# Substitutions in a nanobody against Toxin 50

The target was Toxin 50 from the Terrabacteria group, or possibly one domain of it: MTTYPSHNKVNVGQQEKHIPGTNNYKNEIAKGKVKSIIKGDANDVQRLLDEKAGTGTMIGNNKERVNFGEVIGQYVDPNTGIATDTTVGIIHYGKNGAHIVPARPK

The starting binder was a 117-residue nanobody (VHH): QVQLVESGGGLVQAGGSLRLSCAASGITFRYFDMAWYRQDPGKQRALVARIKTDGSTNYDDSVKGRFTISRDNAKNTVHLQMNSLKPEDTAVYYCNANIEDYGLDYWGQGTQVTVSS

A model of the two together, with the target as the first chain:
Amino acid sequence: MTTYPSHNKVNVGQQEKHIPGTNNYKNEIAKGKVKSIIKGDANDVQRLLDEKAGTGTMIGNNKERVNFGEVIGQYVDPNTGIATDTTVGIIHYGKNGAHIVPARPK
Amino acid sequence: QVQLVESGGGLVQAGGSLRLSCAASGITFRYFDMAWYRQDPGKQRALVARIKTDGSTNYDDSVKGRFTISRDNAKNTVHLQMNSLKPEDTAVYYCNANIEDYGLDYWGQGTQVTVSS
């Protein structure tokens, strides 16, 4: 099984860790984690993947940094907790699908 | 500015013990998974032990039962207790701080551990 972007299905469970209001997000926050926040839901993420996966810069063997050209959510700075709108995200590729984590603008 | 500063390395005889310490500054420590890696000449750094933000740990098989990783969120430190040391444990040991979601990795400059027979 390949982790490459030719099959850009959203891993909904992983993605929901970054979508406020979901149980997965609430569980991550309850564990004391810092999480950047996706604007919208898993369907919005699926569209972003369909449009832009493979157009960015690979980081290591399973992540891709992409400028999506639209605000995709908020980067939450892990040192300050300050949330900032961003058009940039890191696509995490896995065996059961991909998810997007909003990243530091610019 | 992020800094990870290792200490506690040195020369020790086989069968002995060392305790490595890593002091972190410039990060909100409780958000980071912390780890110790080792590097042998000409090789990539290899994971020795990791302690996650929830306190769970994992170890390389070669050190299980001999090494213990721990963290102190109040002091912003991570430690590696190294017992029953063997000559093959000789390496430079690096402290690492990581948030996987962010693709963030920070590294210390390393501390030499030398185990003589």
């Amino acid at each position: 099984m390949t982790t490459y972007p030719s099959h850009n299905k959203v891993n909904v469970g992983q993605q929901e860790k970054h979508i406020p209001g979901t149980n997965n997000y609430k569980n991550e926050i309850a564990k004391g984690k810092v999480k950047s926040i996706i604007k919208g839901d898993a369907n919005d993420v699926q569209r972003l993947l369909d449009e832009k996966a493979g157009t960015g810069t690979m980081i290591g063997n399973n992540k891709e940094r992409v400028n999506f050209g639209e605000v995709i959510g908020q980067y939450v700075d892990p040192n300050t907790g300050i949330a900032t709108d961003t058009t940039v995200g890191i696509i995490h590729y896995g065996k059961n699908g991909a998810h997007i984590v909003p990243a530091r603008p610019k | 500015q992020v800094q990870l500063v290792e200490s506690g390395g040195g020369l020790v005889q086989a069968g002995g013990s060392l305790r490595l310490s890593c002091a972190a500054s410039g990060i909100t420590f409780r958000y980071f998974d912390m780890a110790w890696y080792r590097q042998d000449p000409g090789k990539q750094r290899a994971l020795v032990a990791r302690i996650k933000t929830d306190g769970s740990t994992n170890y390389d098989d070669s050190v299980k039962g001999r090494f213990t990783i721990s963290r102190d969120n109040a002091k912003n430190t991570v430690h590696l207790q190294m017992n029953s040391l063997k000559p093959e444990d000789t390496a430079v040991y690096y402290c690492n701080a990581n948030i996987e979601d962010y693709g963030l990795d920070y590294w210390g400059q390393g501390t030499q551990v030398t185990v003589s027979s």

The site on the target included H18 in a helix, the strand residues I59, K63, Y75, V76, I90, H92 and V101, and loops at G32 to S36 and P78 to T80. Numbering runs sequentially along each chain and follows no antibody scheme.

The nanobody initially reached this site with CDR1 and CDR3. In CDR1, T28 hydrogen-bonded to the backbone of target P78 and N79, while Y31 lay against target V34 and P78. In CDR3, I99 also rested on P78, and E100 and D101 formed salt bridges with target K63 and K35, respectively. Binder Y102 sat against target Y75, V76 and P78.

All structures and binding effects described here were predicted by computation, and none was measured in a laboratory. Each mutant was made from, and compared with, the best design up to that point, called the parent sequence.

## D101E

Replacing D101 with glutamate was predicted to impair binding severely. The aspartate had paired with target K35, leaned on H18 and hydrogen-bonded through its backbone to H92. Glutamate kept the charge and added a methylene, yet the mutant could not be placed reliably on the target. The extra length may have been hard to accommodate in this sequence, but there were no dependable contacts to confirm that. D101 stayed.

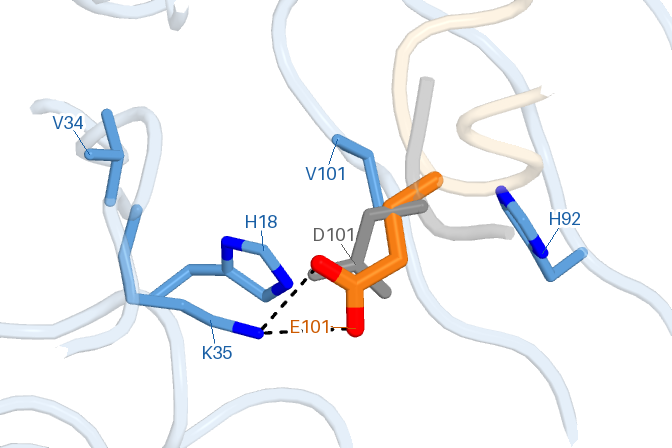
D101E is shown near target H18, K35 and H92, with the old side chain in gray, the new one in orange and target residues in blue. Throughout, dashed lines are the polar contacts of just the one model drawn; some don't hold up in repeat predictions, and the text doesn't count them.

## Y102E

Computed binding went down with Y102E. Besides lying against target Y75, V76 and P78, the tyrosine had hydrogen-bonded to S36 and the V76 backbone. The mutant had no trustworthy binding mode, plausibly because a carboxylate is costly to bury against largely nonpolar groups and offers much less surface than a ring. The tyrosine was kept.

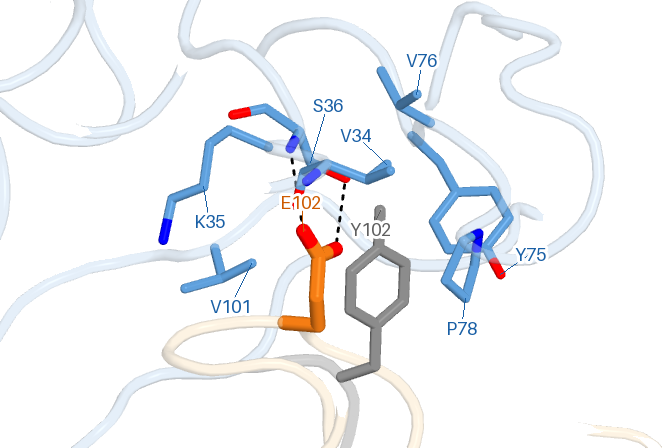
Y102E is shown with target S36, Y75, V76 and P78.

## I99F

The I99F mutant was expected to be a much weaker binder and was dropped. I99 had been among the side chains gathered around target P78, and with phenylalanine there the complex became uncertain. Both residues are hydrophobic, so the likely problem was shape: a broad, rigid ring may not fit where a compact branched chain did.

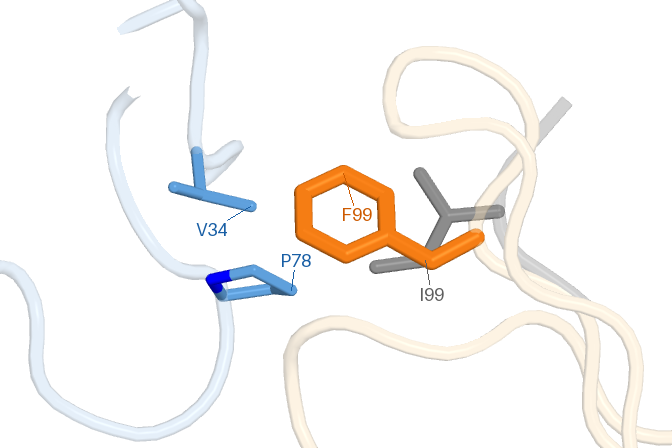
I99F is overlaid on the parent pose beside target V34 and P78.

## Y31L

Predicted binding was far weaker after Y31L. The tyrosine had spanned target V34 and P78, linking separate loops of the site, whereas the leucine mutant found no convincing position. Leucine preserved the nonpolar character but probably lacked the reach and flat face needed to cover both residues. Y31 remained.

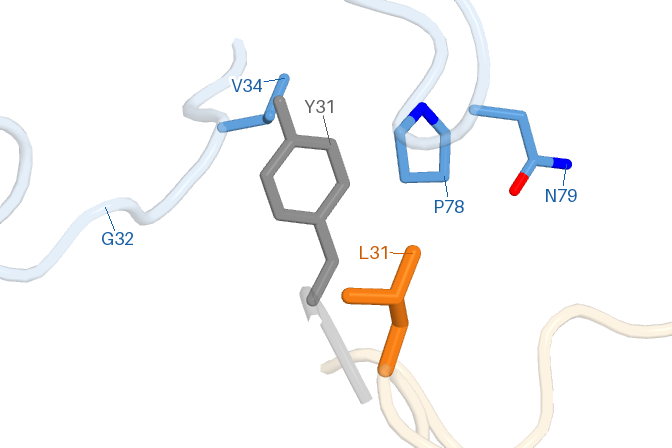
Y31L is shown with target G32, V34, P78 and N79.

## G103S

G103S was predicted to improve binding, and this mutant became the parent sequence. The CDR3 glycine had made no consistent contact, while serine grazed target I59, K63 and I90. Nearby, binder E100 gained a backbone hydrogen bond to target K63, and binder Y102 gained contact with target V34. Since the serine itself touched so lightly, the benefit may have come partly from restricting a flexible backbone and positioning its neighbours.

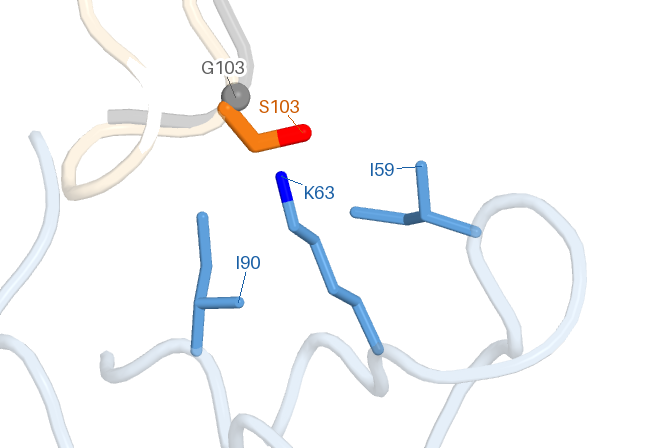
G103S is shown beside target I59, K63 and I90.

## D101W

Tryptophan at position 101 sharply reduced predicted binding and was not kept. In the new parent sequence, D101 lay against target H18 and V101 while retaining its K35 salt bridge and its backbone bond to H92. No reliable complex emerged for the mutant. An indole cannot form that salt bridge, and its bulk probably crowded the site as well.

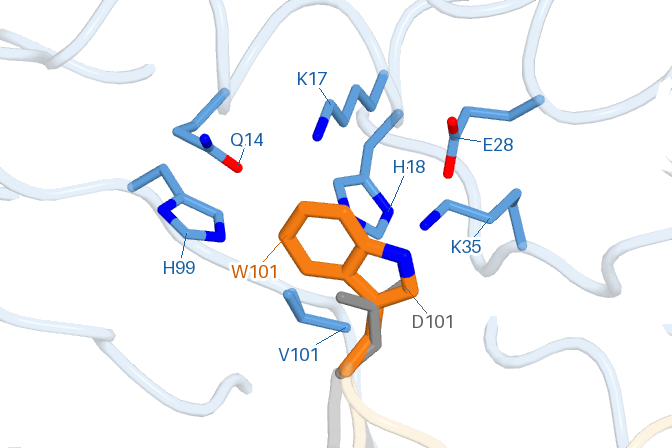
D101W is overlaid on the parent pose among target residues including K17, H18, K35 and V101.

## Y106L

Computed binding fell steeply with Y106L, so the tyrosine stayed. This CDR3 residue had only brushed target N79, yet the leucine mutant lacked a well-defined binding mode. So slight a contact did not explain the size of the loss, although an effect on the shape of CDR3 was possible.

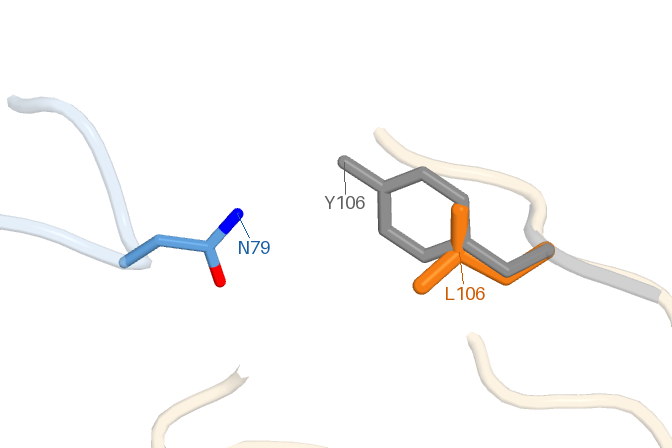
Y106L is overlaid on the parent pose next to target N79.

## I27T

I27T was predicted to weaken binding greatly and was discarded. The CDR1 isoleucine had rested against target N79, and the mutant's placement was uncertain. Threonine retains the β-branch but is smaller and more polar, so it may have removed nonpolar surface that supported either this contact or CDR1 itself.

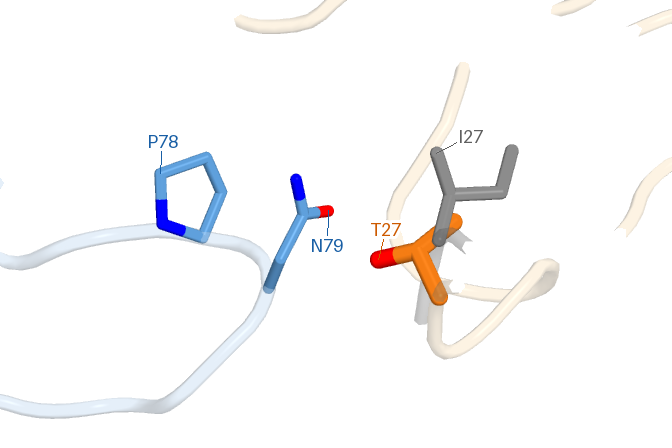
I27T is overlaid on the parent pose near target P78 and N79.

## L104A

Predicted binding was reduced by L104A. The CDR3 leucine had made only glancing contact with target P78. With alanine the nanobody shifted, bringing A104 against target Y75 and P78, binder Y102 against target K63, and binder Y106 against target R104.

In CDR1, however, T28 lost its hydrogen bonds to the target P78 and N79 backbone, and Y31 lost contact with target V34. The new CDR3 contacts apparently did not make up for those losses, and L104 was retained.

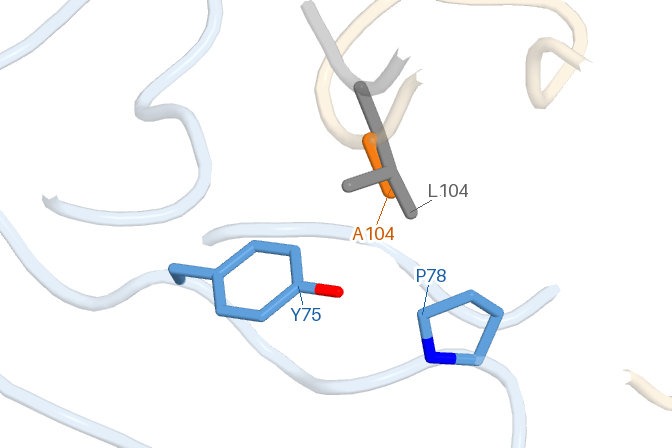
L104A is shown near target Y75 and P78, with the old binder overlaid on the new pose.

## T28I

Computed binding went up with T28I, which joined G103S in the parent sequence. Threonine had hydrogen-bonded to the backbone of target P78 and N79. Isoleucine has no hydroxyl, but it made a backbone-to-backbone hydrogen bond with P78 and settled along P78, N79 and T80.

Binder Y102 also gained contact with target S36, and binder Y106 formed a hydrogen bond to target N79. Covering more of this loop while keeping a main-chain anchor seemed to be worth more than the threonine's polar contacts.

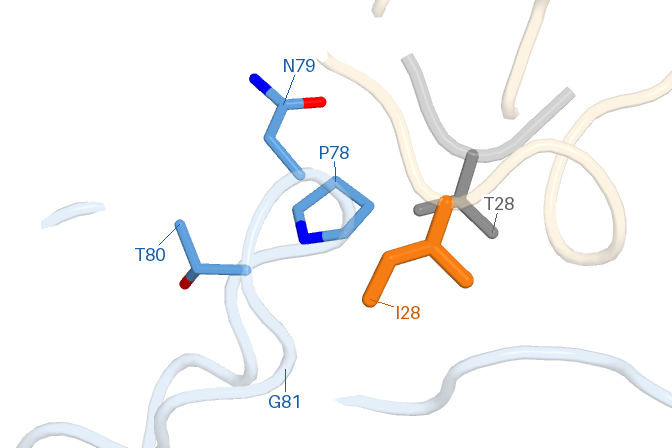
T28I is shown along target P78, N79, T80 and G81.

## D101L

The D101L mutant was expected to bind far more weakly and was set aside. By then D101 hydrogen-bonded to target H18, in addition to its K35 salt bridge and backbone bond to H92. Leucine gave no dependable pose. It is branched much like aspartate but has neither charge nor side-chain hydrogen bonding, which suggested that filling the space was not enough.

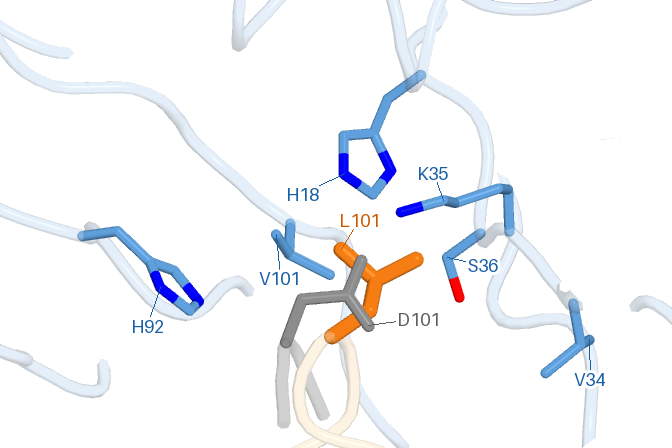
D101L is overlaid on the parent pose with target H18, K35 and H92.

## D101E with G103S and T28I

Made on this parent sequence, D101E gave much stronger predicted binding and was carried forward. Glutamate preserved the aspartate's hydrogen bond to target H18, salt bridge to K35 and backbone bond to H92. Elsewhere, binder Y106 gained packing against target N79, while binder Y102 lost a hydrogen bond to target S36. These small changes did not account for so large a gain.

The same substitution had severely impaired predicted binding in the starting sequence. G103S, T28I or both may have seated the nanobody so that the longer side chain fitted, but no mutant separated their roles.

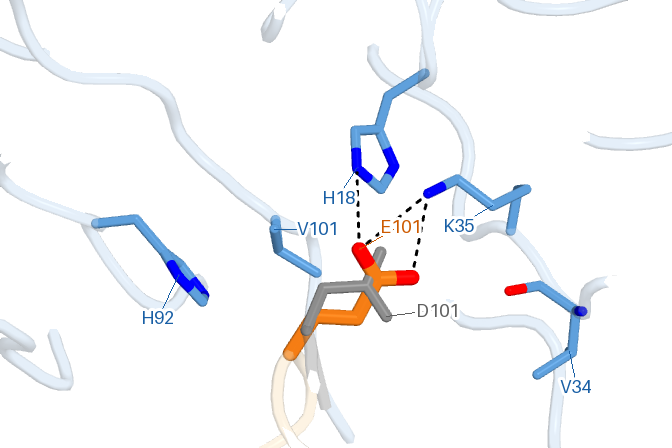
D101E is shown with target H18, V34, K35, H92 and V101.

## Y102L

Y102L was predicted to impair binding heavily, and the parent sequence stood. The tyrosine had been surrounded by target V34, S36, Y75, P78 and V101, with hydrogen bonds to the backbone of S36 and V76. The leucine mutant could not be positioned with any certainty. Together with Y102E, this suggested that neither polarity nor hydrophobicity alone could replace a ring bearing a hydroxyl.

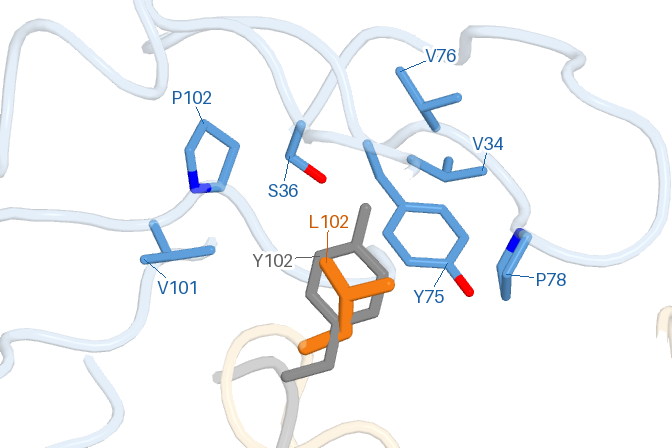
Y102L is shown among target V34, S36, Y75, V76, P78 and V101.

## N98G

Predicted binding was essentially unchanged by N98G. Neither residue at this CDR3 position made a persistent target contact, consistent with a side chain that contributed little to the interface. With no gain, the parent sequence kept N98.

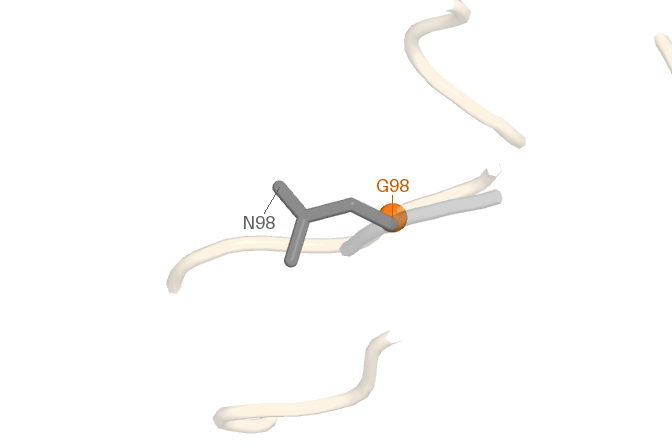
N98G is shown with no target residue close enough to be drawn.

## E101Q

Computed binding dropped sharply with E101Q, so glutamate stayed. E101 had engaged target H18, K35 and H92, whereas the mutant had no credible bound arrangement. Glutamine is nearly the same size and can still hydrogen-bond, but it is neutral. This was the clearest indication that the negative charge facing K35 mattered.

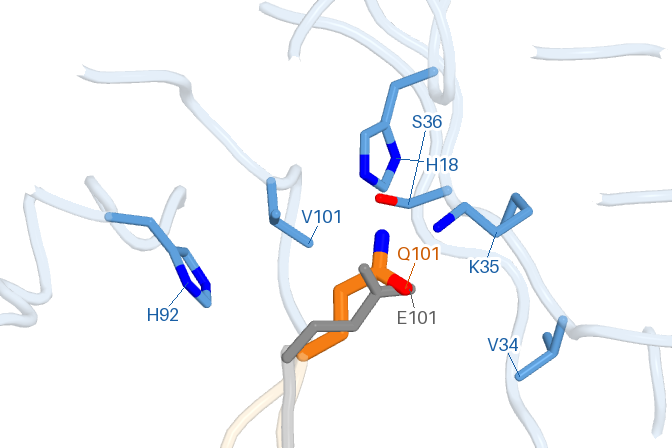
E101Q is overlaid on the parent pose near target H18, K35 and H92.

## Y106R

Y106R left predicted binding about the same and was not adopted. Tyrosine had lain against target N79 and hydrogen-bonded to it. Arginine instead sat near the like-charged target R104, and binder Y102 lost its bond to the target S36 backbone.

These seemingly unfavorable changes did not explain the neutral result. Given the earlier loss with leucine, position 106 may prefer a long side chain with a polar end, although the two mutants had different parent sequences.

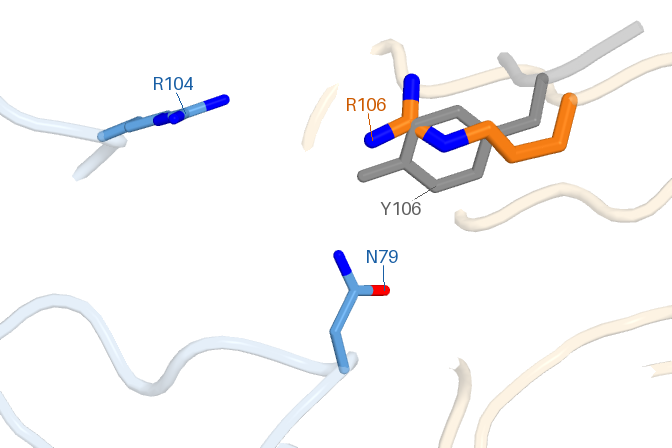
Y106R is shown with target N79 and R104.

## S103F

The S103F mutant was expected to be a far weaker binder and was rejected. Serine had rested on target I59, while phenylalanine lay against K63 and I90, and binder T53 and D54 picked up hydrogen bonds to the backbone of target K31.

Meanwhile, binder E100 and E101 lost their backbone hydrogen bonds to target K63 and H92, respectively, and binder Y31 lost contact with target K33. The large ring probably pushed CDR3 out of the close fit that serine allowed.

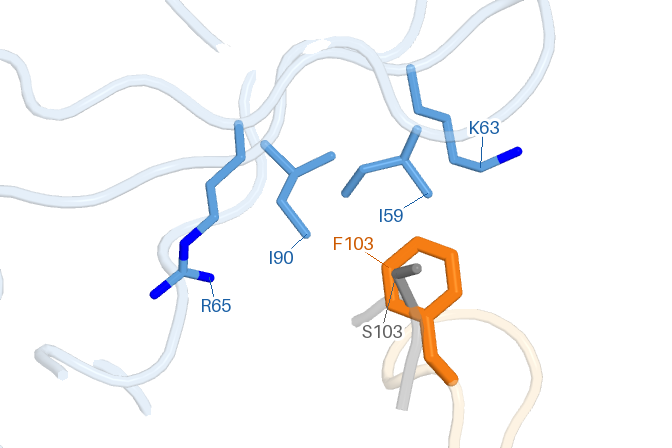
S103F is shown beside target I59, K63, R65 and I90.

## The final sequence: T28I, D101E and G103S

The best design overall carried these three substitutions: QVQLVESGGGLVQAGGSLRLSCAASGIIFRYFDMAWYRQDPGKQRALVARIKTDGSTNYDDSVKGRFTISRDNAKNTVHLQMNSLKPEDTAVYYCNANIEEYSLDYWGQGTQVTVSS

Its predicted binding was far stronger than that of the starting nanobody, and its interface was modelled with confidence.

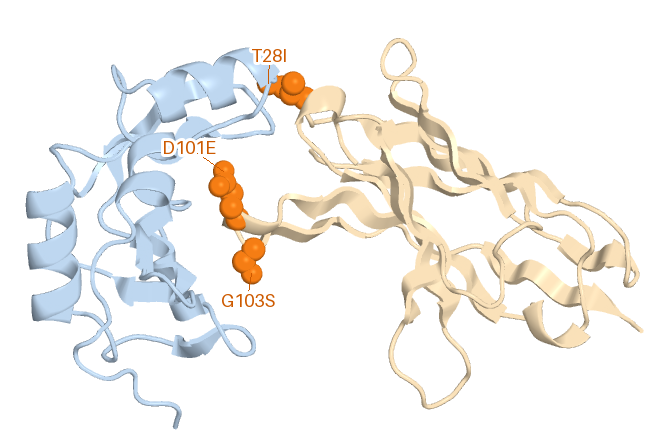
The whole final complex is shown with the target in pale blue, the binder in pale orange and the side chains from T28I, D101E and G103S as orange spheres.

## What this target wants from a binder

The predictions favored nonpolar side chains gathered around target P78, supplied by binder I28, Y31, F32, I99 and Y102. Shape appeared to matter: isoleucine was preferred to threonine at 27 and 28 and to phenylalanine at 99, and tyrosine was preferred to leucine at 31. At 102, the favored residue was tyrosine, which combined broad packing with hydrogen bonds to the target backbone.

Next to this cluster, the best models paired acidic residues at binder positions 100 and 101 with target K63 and K35. Every neutral replacement at 101 greatly reduced predicted binding. Glutamate outperformed aspartate there only once G103S and T28I were present, so a rejected substitution can deserve another look after the interface changes.

At binder position 103, the predictions favored a small serine over glycine and strongly disfavored phenylalanine. They also argued against shrinking L104 to alanine or placing leucine at 106, while glycine at 98 and arginine at 106 were tolerated without benefit. Finally, they disfavored mutants that gained new contacts at the cost of the hydrogen bonds holding CDR1 to target P78 and N79, or CDR3 to target K63 and H92.